The target was an AraC family transcriptional regulator from Pseudomonas.

Target sequence: MNSDHCTVLATVALKTTGLLKPWQVTTAKRLMLENLDTGITVTEVAQACSLSRSHFTRMFRDTMHVPPQQWMREQRLRKSKELLGGSGMMLAEIALECGFCDQSHFCRTFVKAEGISPQAWQRQASTQTEPLLNQGAHLYSSDATAAIYL

Starting nanobody, numbered sequentially rather than by an antibody scheme: QVQLVESGGGLVQAGGSLRLSCAASESTSSIYDMGWFRQAPGPEREFVATIDWSSGITYYRNSVKGRFTISRDNAKNTVYLQMNNMKPEDTAVYYCAAELRDSDSLRYEYDYWGQGTQVTVSS

Predicted starting complex, target first:
């Protein structure tokens, strides 16, 4: 049954309580979202959560199921979809508003995540009900050496 | 700290070919994206080609379509740019750049840049 080895192993396994506390989650998300366009460092967010960079990164990943860098990228893309859907902004403006280096950087990141260009996504979202993705997804071809021209 | 070392630049006649190489000094497990930018006389570097490190999907600026090919060798932490049918407007300093998955900066930008290699296309 119990032994010092079992207790130690269980204690080590249960240190998964190294999840971010609710106040740390709130602080991290707020800082990252407030700085989408200008950026912030993981070190700065960690410090606001009273953690080292390495501890924060591990705990964030264990809590959010993605690293901070990926989470930030996902939020930028989410904001870009909102702007594509309703703002009337040009792609270059959306890119900068969401914190991408430029339009080509935005388009590449968007295609990696969504499988189609921002413009195609915008058209598809306004008319979506059909399996158009099966036909319009060729922009990121299933070819192993697929090339995307932007 | 990653260092990017470029090679393969030089002088070439219009219609000719060059092959650029860029080796990363450390393990590629943290690379998200890697590729090539160029700067002609003027203030801005422009995107040329990038490769997504996990999927191998390649991205190109439209003006190099059909002429340039980016490839990688994961074992050597190296990307290559094969430049064919070169034109005088391809004359520039070419920079290798890498974006890391685990960068401390959450400003979405390339984390490391090479020193650049001159490519000159004579007419």
């Amino acid at each position: 049954m119990n032994s010092d080895h079992c207790t130690v192993l269980a204690t080590v396994a249960l240190k998964t309580t190294g999840l971010l506390k609710p106040w740390q989650v709130t602080t991290a998300k707020r800082l990252m979202l407030e700085n989408l366009d200008t950026g912030i460092t993981v070190t700065e967010v960690a410090q606001a959560c009273s953690l080292s960079r390495s501890h924060f990164t591990r705990m964030f990943r264990d809590t959010m199921h993605v690293p901070p860098q990926q989470w930030m990228r996902e939020q930028r893309l989410r904001k870009s979809k909102e702007l594509l859907g309703g703002s009337g902004m040009m792609l270059a403006e959306i890119a900068l508003e969401c914190g991408f280096c430029d339009q080509s950087h935005f388009c590449r990141t968007f295609v990696k995540a969504e499988g189609i260009s921002p413009q195609a996504w915008q058209r598809q979202a306004s008319t979506q009900t059909e399996p158009l993705l099966n036909q319009g997804a060729h922009l990121y071809s299933s070819d192993a050496t697929a090339a995307i021209y932007l | 700290q990653v260092q990017l070392v470029e090679s393969g630049g030089g002088l070439v006649q219009a219609g000719g070919s060059l092959r650029l190489s860029c080796a990363a000094s450390e393990s590629t497990s943290s690379i998200y994206d890697m590729g090539w930018f160029r700067q002609a006389p003027g203030p801005e570097r422009e995107f040329v080609a990038t490769i997504d490190w996990s999927s191998g999907i390649t991205y190109y600026r439209n003006s190099v379509k059909g002429r340039f090919t980016i490839s990688r060798d994961n074992a050597k932490n190296t990307v290559y740019l094969q430049m064919n049918n070169m034109k005088p407007e391809d004359t520039a300093v070419y920079y290798c750049a890498a974006e890391l998955r685990d960068s401390d900066s959450l400003r979405y930008e390339y984390d490391y840049w090479g020193q650049g290699t001159q490519v000159t296309v004579s007419s």

All structures and outcomes described here were predicted, and none was measured.

The first mutant changed binder aspartate 104 to tryptophan. This CDR3 aspartate had formed a salt bridge with target Arg53 and hydrogen bonds with target Val42 and Thr43. The mutant looked, in prediction, like a far worse binder than the baseline, which was still the starting design. It could not be placed reliably on the target. Loss of the charge pair and the bulk of the indole were both plausible causes.

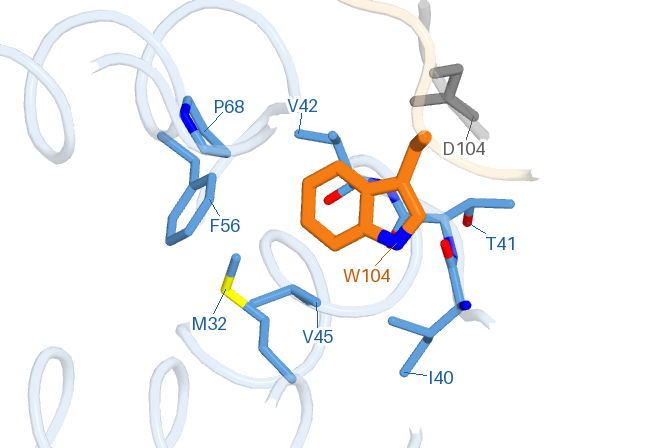
Aspartate 104 to tryptophan, laid onto the baseline pose near target Thr41, Val42 and Phe56, with the old side chain gray, the new one orange and target residues blue. The close-ups each come from a single predicted structure, whose polar contacts are dashed; the text goes by what most predictions agree on, which may be fewer bonds.

Binder threonine 50 to glutamate altered a CDR2 residue that had rested against target Arg108 and hydrogen-bonded to it. For predicted binding, the edit was very harmful. No dependable complex emerged. Although an acid might have paired with the arginine, it may have been hard to accommodate close to binder Asp33 and Asp52.

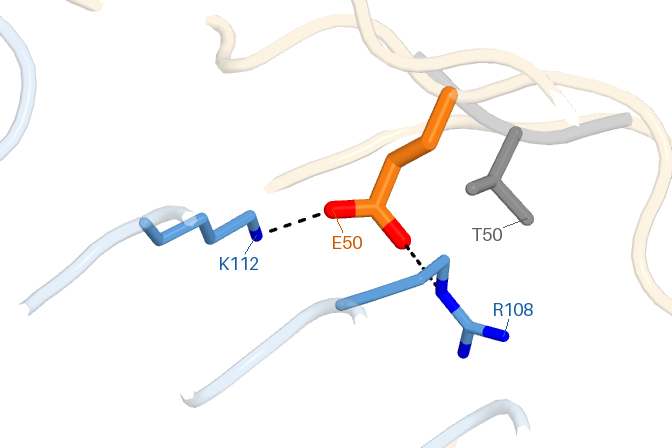
Threonine 50 to glutamate, with target Arg108 and Lys112.

The next mutant combined binder serine 103 to tyrosine with tyrosine 108 to phenylalanine, both in CDR3. The serine backbone had bonded to target Gln69, and the tyrosine had lain against target Arg73, Arg76, Phe100, His105 and Thr109. With these edits in place, predicted binding was far weaker than for the baseline. The binding mode was uncertain, and the effect of added bulk at 103 could not be separated from that of the lost hydroxyl at 108.

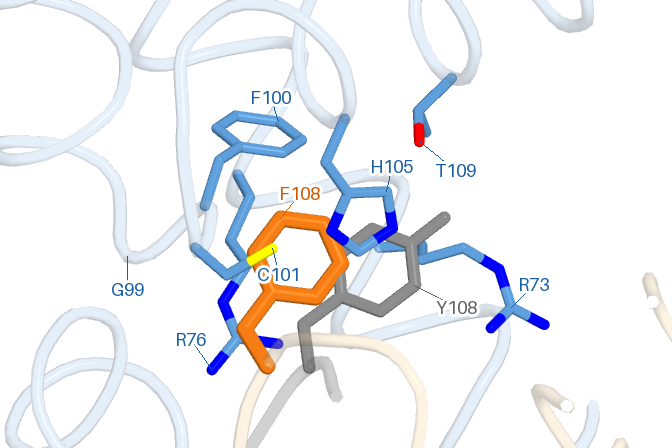
Tyrosine 108 to phenylalanine, with target Arg73, Arg76, Phe100 and His105.

Binder tyrosine 32 to histidine, in CDR1, was paired with arginine 107 to leucine, in CDR3. The tyrosine had contacted target Arg73, and the arginine had donated a hydrogen bond to the backbone of target Thr38. The prediction for this pair was that binding fell sharply. No trustworthy pose was obtained. A leucine side chain cannot donate that bond, but either edit could have been responsible.

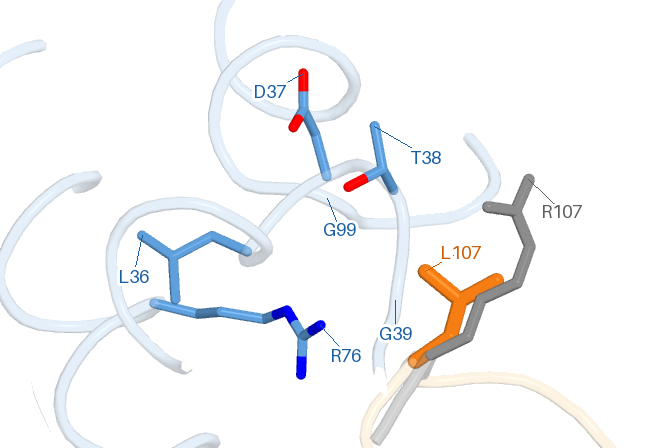
Arginine 107 to leucine, with target Asp37, Thr38 and Gly39.

Binder leucine 106 to tyrosine replaced a CDR3 side chain nestled among target Met32, Ile40, Val42, Gln69 and Met72, with its backbone bonded to target Ile40 and Arg76. The modelled mutant looked like a much poorer binder than the baseline. Its position on the target was unresolved. The largely hydrophobic pocket probably suited leucine better than a longer, rigid ring with a polar tip.

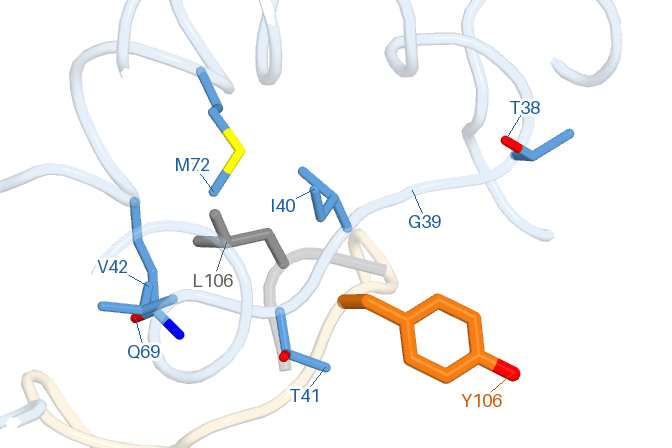
Leucine 106 to tyrosine, with target Ile40, Val42, Gln69 and Met72.

Binder threonine 58 to aspartate was made together with serine 103 to glutamate. The CDR2 threonine had hydrogen-bonded to the backbone of target Ala146 and Ile148, and the serine backbone to target Gln69. For computed binding, the pair was strongly detrimental. No credible complex was found. Aspartate favors extended strands less than threonine does, which may have disturbed pairing with the target's C-terminal strand, although neither edit was isolated.

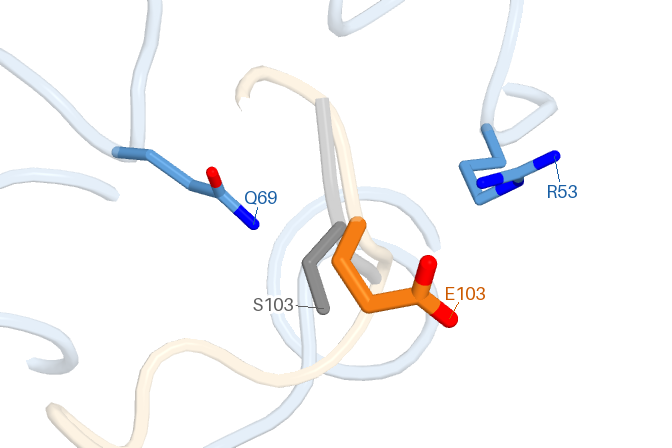
Serine 103 to glutamate, with target Arg53 and Gln69.

Binder tyrosine 32 to histidine was then combined with aspartate 102 to glutamate. The tyrosine had leaned on target Arg73, and the backbone of the CDR3 aspartate had bonded to target Arg53. With both in place, binding was predicted to be far weaker than for the baseline. His32 still met target Arg73, while Glu102 gave up Arg53 for a salt bridge with target Arg61 and contact with Gln69. The loop may have shifted unfavorably, but the histidine could also have been the cause.

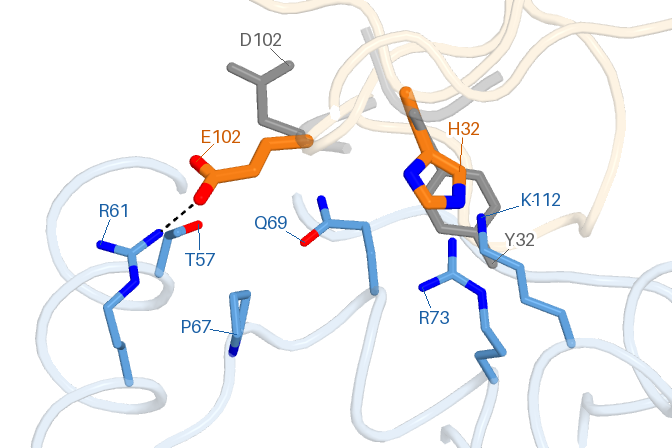
Aspartate 102 to glutamate and tyrosine 32 to histidine, with target Arg61, Gln69, Arg73 and Lys112.

Binder tyrosine 59 to isoleucine changed a CDR2 residue that had lain against target Arg108, Val111, Lys112 and Ile148. Predicted binding rose, and this mutant became the baseline. Ile59 contacted target Arg108, Lys112 and Leu150, and binder Asn62 gained a backbone hydrogen bond with Leu150, although binder Thr50 and Tyr110 lost their bonds to target Arg108. A compact, β-branched hydrophobe probably fitted better between the target's helix and terminal strand, and favored longer strand pairing.

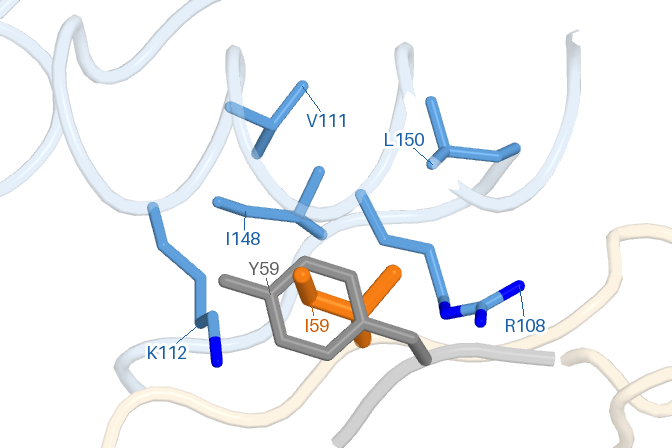
Tyrosine 59 to isoleucine, with target Arg108, Val111, Lys112, Ile148 and Leu150.

Binder leucine 100 to aspartate altered a CDR3 residue that had no persistent contact with the target. The mutant looked like a worse binder than the baseline in the prediction. Asp100 also made no lasting contact, but binder Arg107 lost its bond to the backbone of target Thr38. Direct contacts did not explain the result; the leucine may have supported the loop's shape.

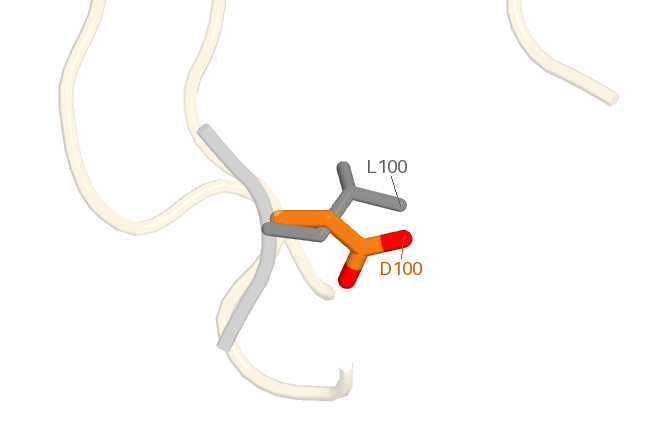
Leucine 100 to aspartate, with no target residue near enough to be drawn.

Binder tyrosine 108 to glutamine replaced a ring that, in the current baseline, lay against target His105, to which its backbone also bonded. For predicted binding, the edit was beneficial, and it was carried forward with Ile59. Gln108 kept the backbone bond, added hydrogen bonds to target Arg76 and the Gln69 backbone, and contacted target Met72 and Arg73. A flexible amide apparently satisfied this polar, arginine-lined site better than the ring had.

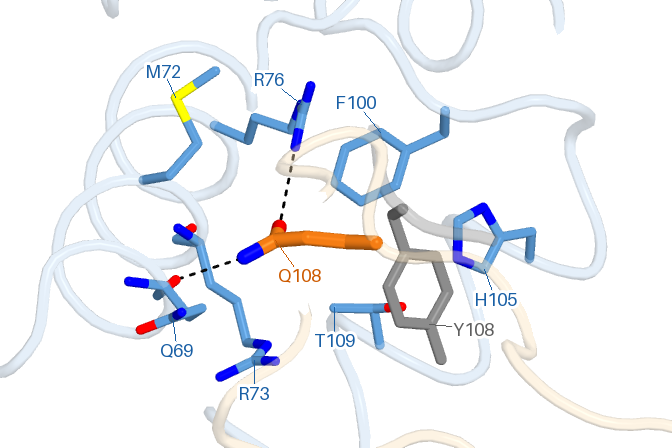
Tyrosine 108 to glutamine, with target Gln69, Met72, Arg73, Arg76 and His105.

The following mutant joined binder tyrosine 32 to aspartate with the reversion isoleucine 59 to tyrosine. Tyr32 had hydrogen-bonded to target Arg73 and touched Lys112, while Ile59 now sat against target Arg108, Val111 and Leu150. With these edits, modelled binding was much weaker than for the baseline. Asp32 formed a salt bridge with target Lys112, but Tyr59 retained only Arg108, and binder Thr58 and Tyr60 lost their backbone bonds to target Ile148. The frayed strand pairing fitted the earlier preference for isoleucine, though Asp32 may have contributed.

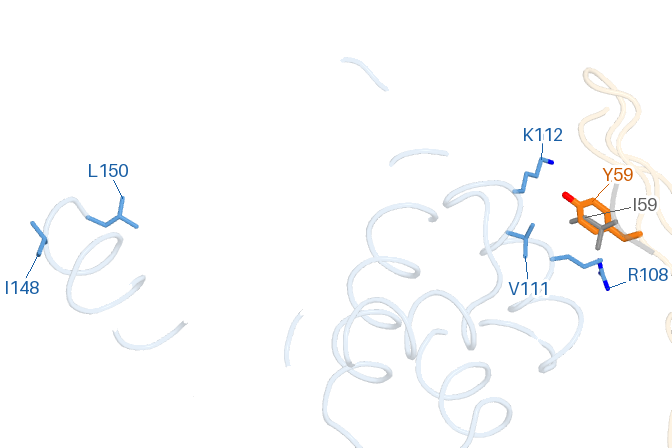
Isoleucine 59 to tyrosine, with target Arg108, Val111, Ile148 and Leu150.

Binder isoleucine 59 to aspartate, made alone, removed the same hydrophobic side chain from target Arg108, Val111 and Leu150. Computed binding dropped steeply. Asp59 only grazed target Arg108, the backbone bonds from binder Thr58 and Tyr60 to target Ile148 were again lost, and Tyr60 left target Ala147. Despite the basic residues nearby, the position appeared to need nonpolar bulk that supported the strand.

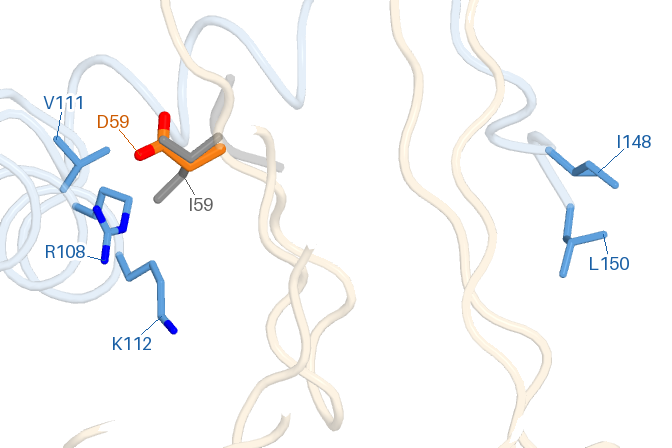
Isoleucine 59 to aspartate, with target Arg108, Val111, Lys112 and Leu150.

Binder arginine 101 to proline changed a CDR3 residue that had only brushed target Gln69. In prediction, the mutant looked like neither a better nor a worse binder than the baseline, which was retained. Pro101 remained equally peripheral. Binder Leu106 gained contact with target Pro68, and binder Glu109 a salt bridge with target Arg108, while binder Tyr32 lost target Arg73 and Lys112. These changes may have offset one another.

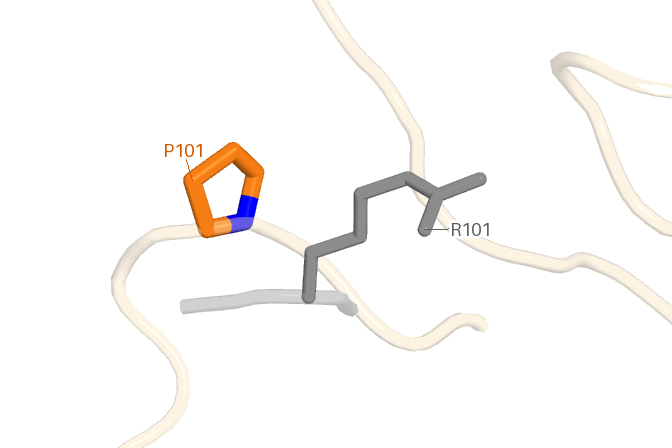
Arginine 101 to proline, with no target residue close enough to be shown.

Binder glutamine 108 to glutamate put a charge on the residue that had bonded to target Gln69, Arg76 and His105 and contacted Met72 and Arg73. For predicted binding, the edit was inconsequential, and Gln108 was kept. Glu108 formed salt bridges with target Arg73 and Arg76 and touched Phe100, but lacked the bonds to Gln69 and His105. The new charge pairs probably just repaid those losses and the cost of desolvating a carboxylate.

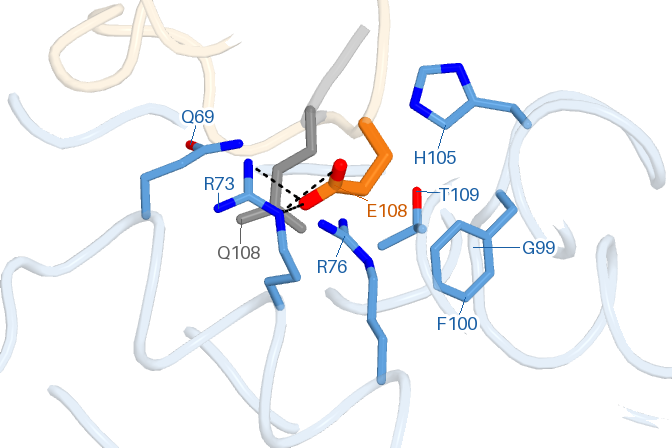
Glutamine 108 to glutamate, with target Gln69, Arg73, Arg76 and Phe100.

Binder aspartate 33 to glutamate was combined with glutamine 108 to aspartate. The CDR1 aspartate had formed a salt bridge with target Lys112, and the glutamine had reached target Gln69, Met72, Arg73, Arg76 and His105. With the pair in place, predicted binding was stronger than for the baseline, and both edits were carried forward. Glu33 kept the salt bridge. Asp108 lay against target Phe100 and hydrogen-bonded to His105 and the Cys101 backbone, while binder Ile59, Leu106 and Tyr110 gained contacts with target Ile148, Pro68 and His105, respectively. The short acid may have seated CDR3 more closely, but the gain could not be assigned to either edit.

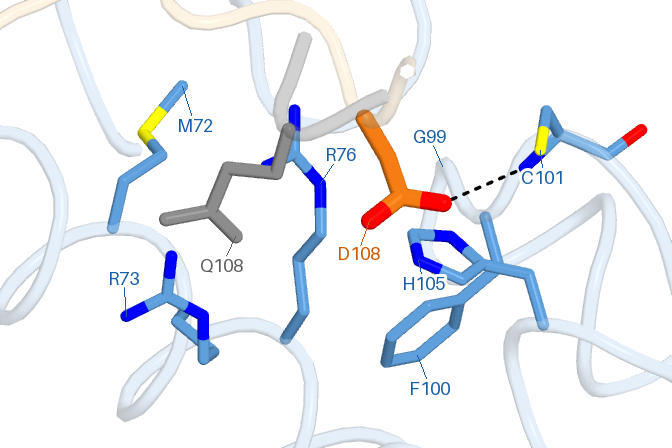
Glutamine 108 to aspartate, with target Arg76, Phe100, Cys101 and His105.

Binder threonine 50 to aspartate altered a residue that by then made only slight contact with target Arg108. Predicted binding went down, and the edit was dropped. Asp50 formed a salt bridge with target Lys112, but binder Tyr32 lost its hydrogen bond to that lysine, and binder Asn62 no longer rested against target Leu150. As with glutamate here, another acid may have crowded a region where binder residues 33 and 52 already served the lysine.

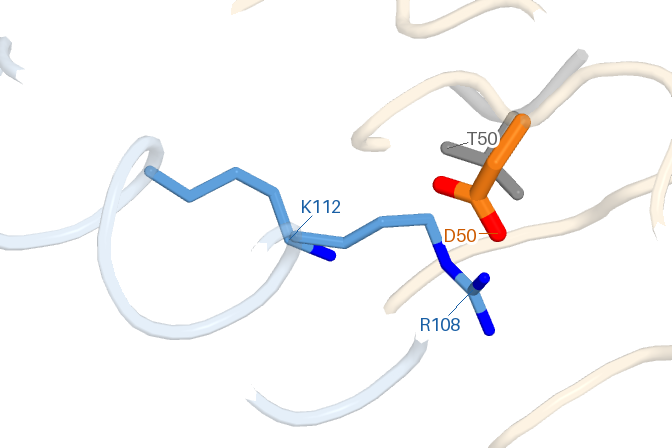
Threonine 50 to aspartate, with target Arg108 and Lys112.

Binder aspartate 102 to asparagine neutralized a residue whose backbone had bonded to target Arg53. The modelled mutant looked about as good a binder as the baseline and did not replace it. Asn102 preserved the bond, suggesting that the charge mattered little when side-chain size was conserved.

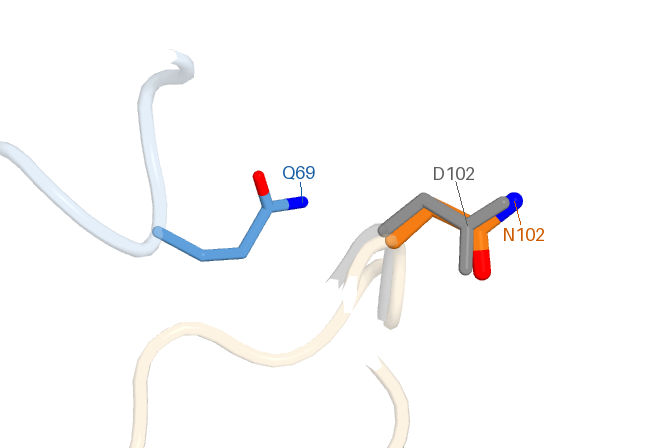
Aspartate 102 to asparagine, with target Gln69.

Binder serine 105 to methionine was paired with aspartate 108 to arginine. The CDR3 serine had lightly touched target Ile40 and Thr41, and the aspartate had engaged target Phe100, Cys101 and His105. For predicted binding, the pair was harmful and was not kept. Met105 rested on target Thr41, but Arg108 of the binder only skimmed target Cys101, and binder Leu106 and Tyr110 lost contact with target Pro68 and His105, respectively. A long cation near target Arg73 and Arg76 was a plausible liability, although the methionine was not tested separately.

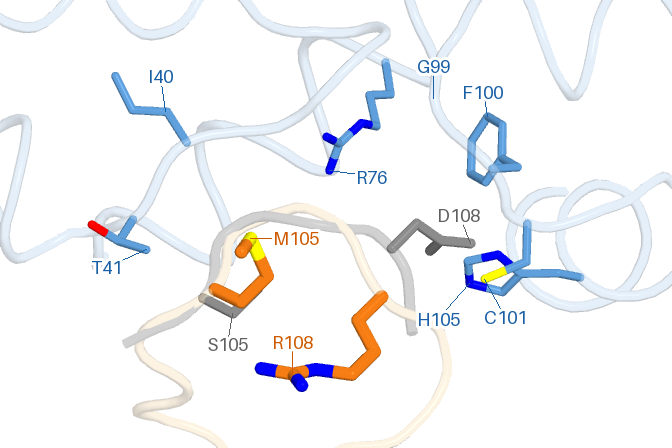
Aspartate 108 to arginine and serine 105 to methionine, with target Thr41, Arg76, Cys101 and His105.

The best design overall carried aspartate 33 to glutamate, tyrosine 59 to isoleucine and tyrosine 108 to aspartate. It was predicted to bind far better than the starting nanobody, with a confidently modelled interface.

Final sequence: QVQLVESGGGLVQAGGSLRLSCAASESTSSIYEMGWFRQAPGPEREFVATIDWSSGITIYRNSVKGRFTISRDNAKNTVYLQMNNMKPEDTAVYYCAAELRDSDSLRDEYDYWGQGTQVTVSS

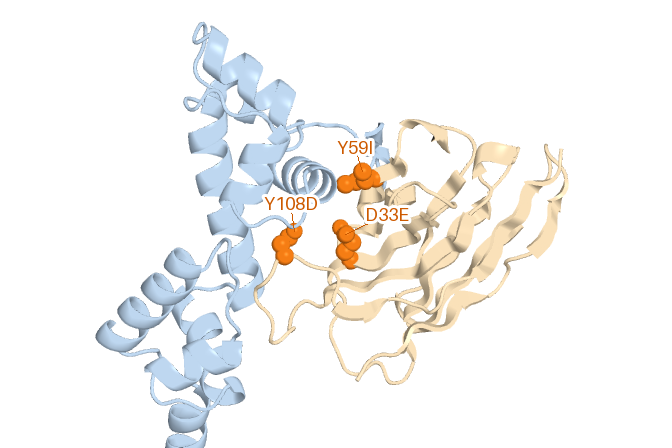
The whole final complex, with the target pale blue, the binder pale orange and side chains that differ from the start as orange spheres.

The predictions favored a binder that held this target through both CDR3 and the strand following the CDR2 turn. In CDR3, they favored Asp104 against target Arg53 and Thr43, and Leu106 in the pocket lined by target Met32, Ile40, Val42 and Met72. Binder position 108 did best with a nonaromatic polar or acidic side chain: glutamine and glutamate were comparable, and aspartate, accompanied by Glu33, gave the best design. Along the strand, binder Thr58, Tyr60 and Asn62 paired with the backbone of target Ile148 and Leu150, and position 59 favored a branched hydrophobe over tyrosine or aspartate. Acids at binder positions 33 and 52 met target Lys112, and binder Tyr32 and Glu99 met target Arg73.

The predictions disfavored large aromatics at binder positions 104 and 106 and acids at 50, 59 and 100, so adding negative charge near this basic surface was no general route to improvement. Replacing binder Tyr32, Thr58, Ser103 or Arg107, or placing arginine at 108, fared poorly, but only in paired edits that left the cause open. Proline at 101 and asparagine at 102 were tolerated without predicted benefit.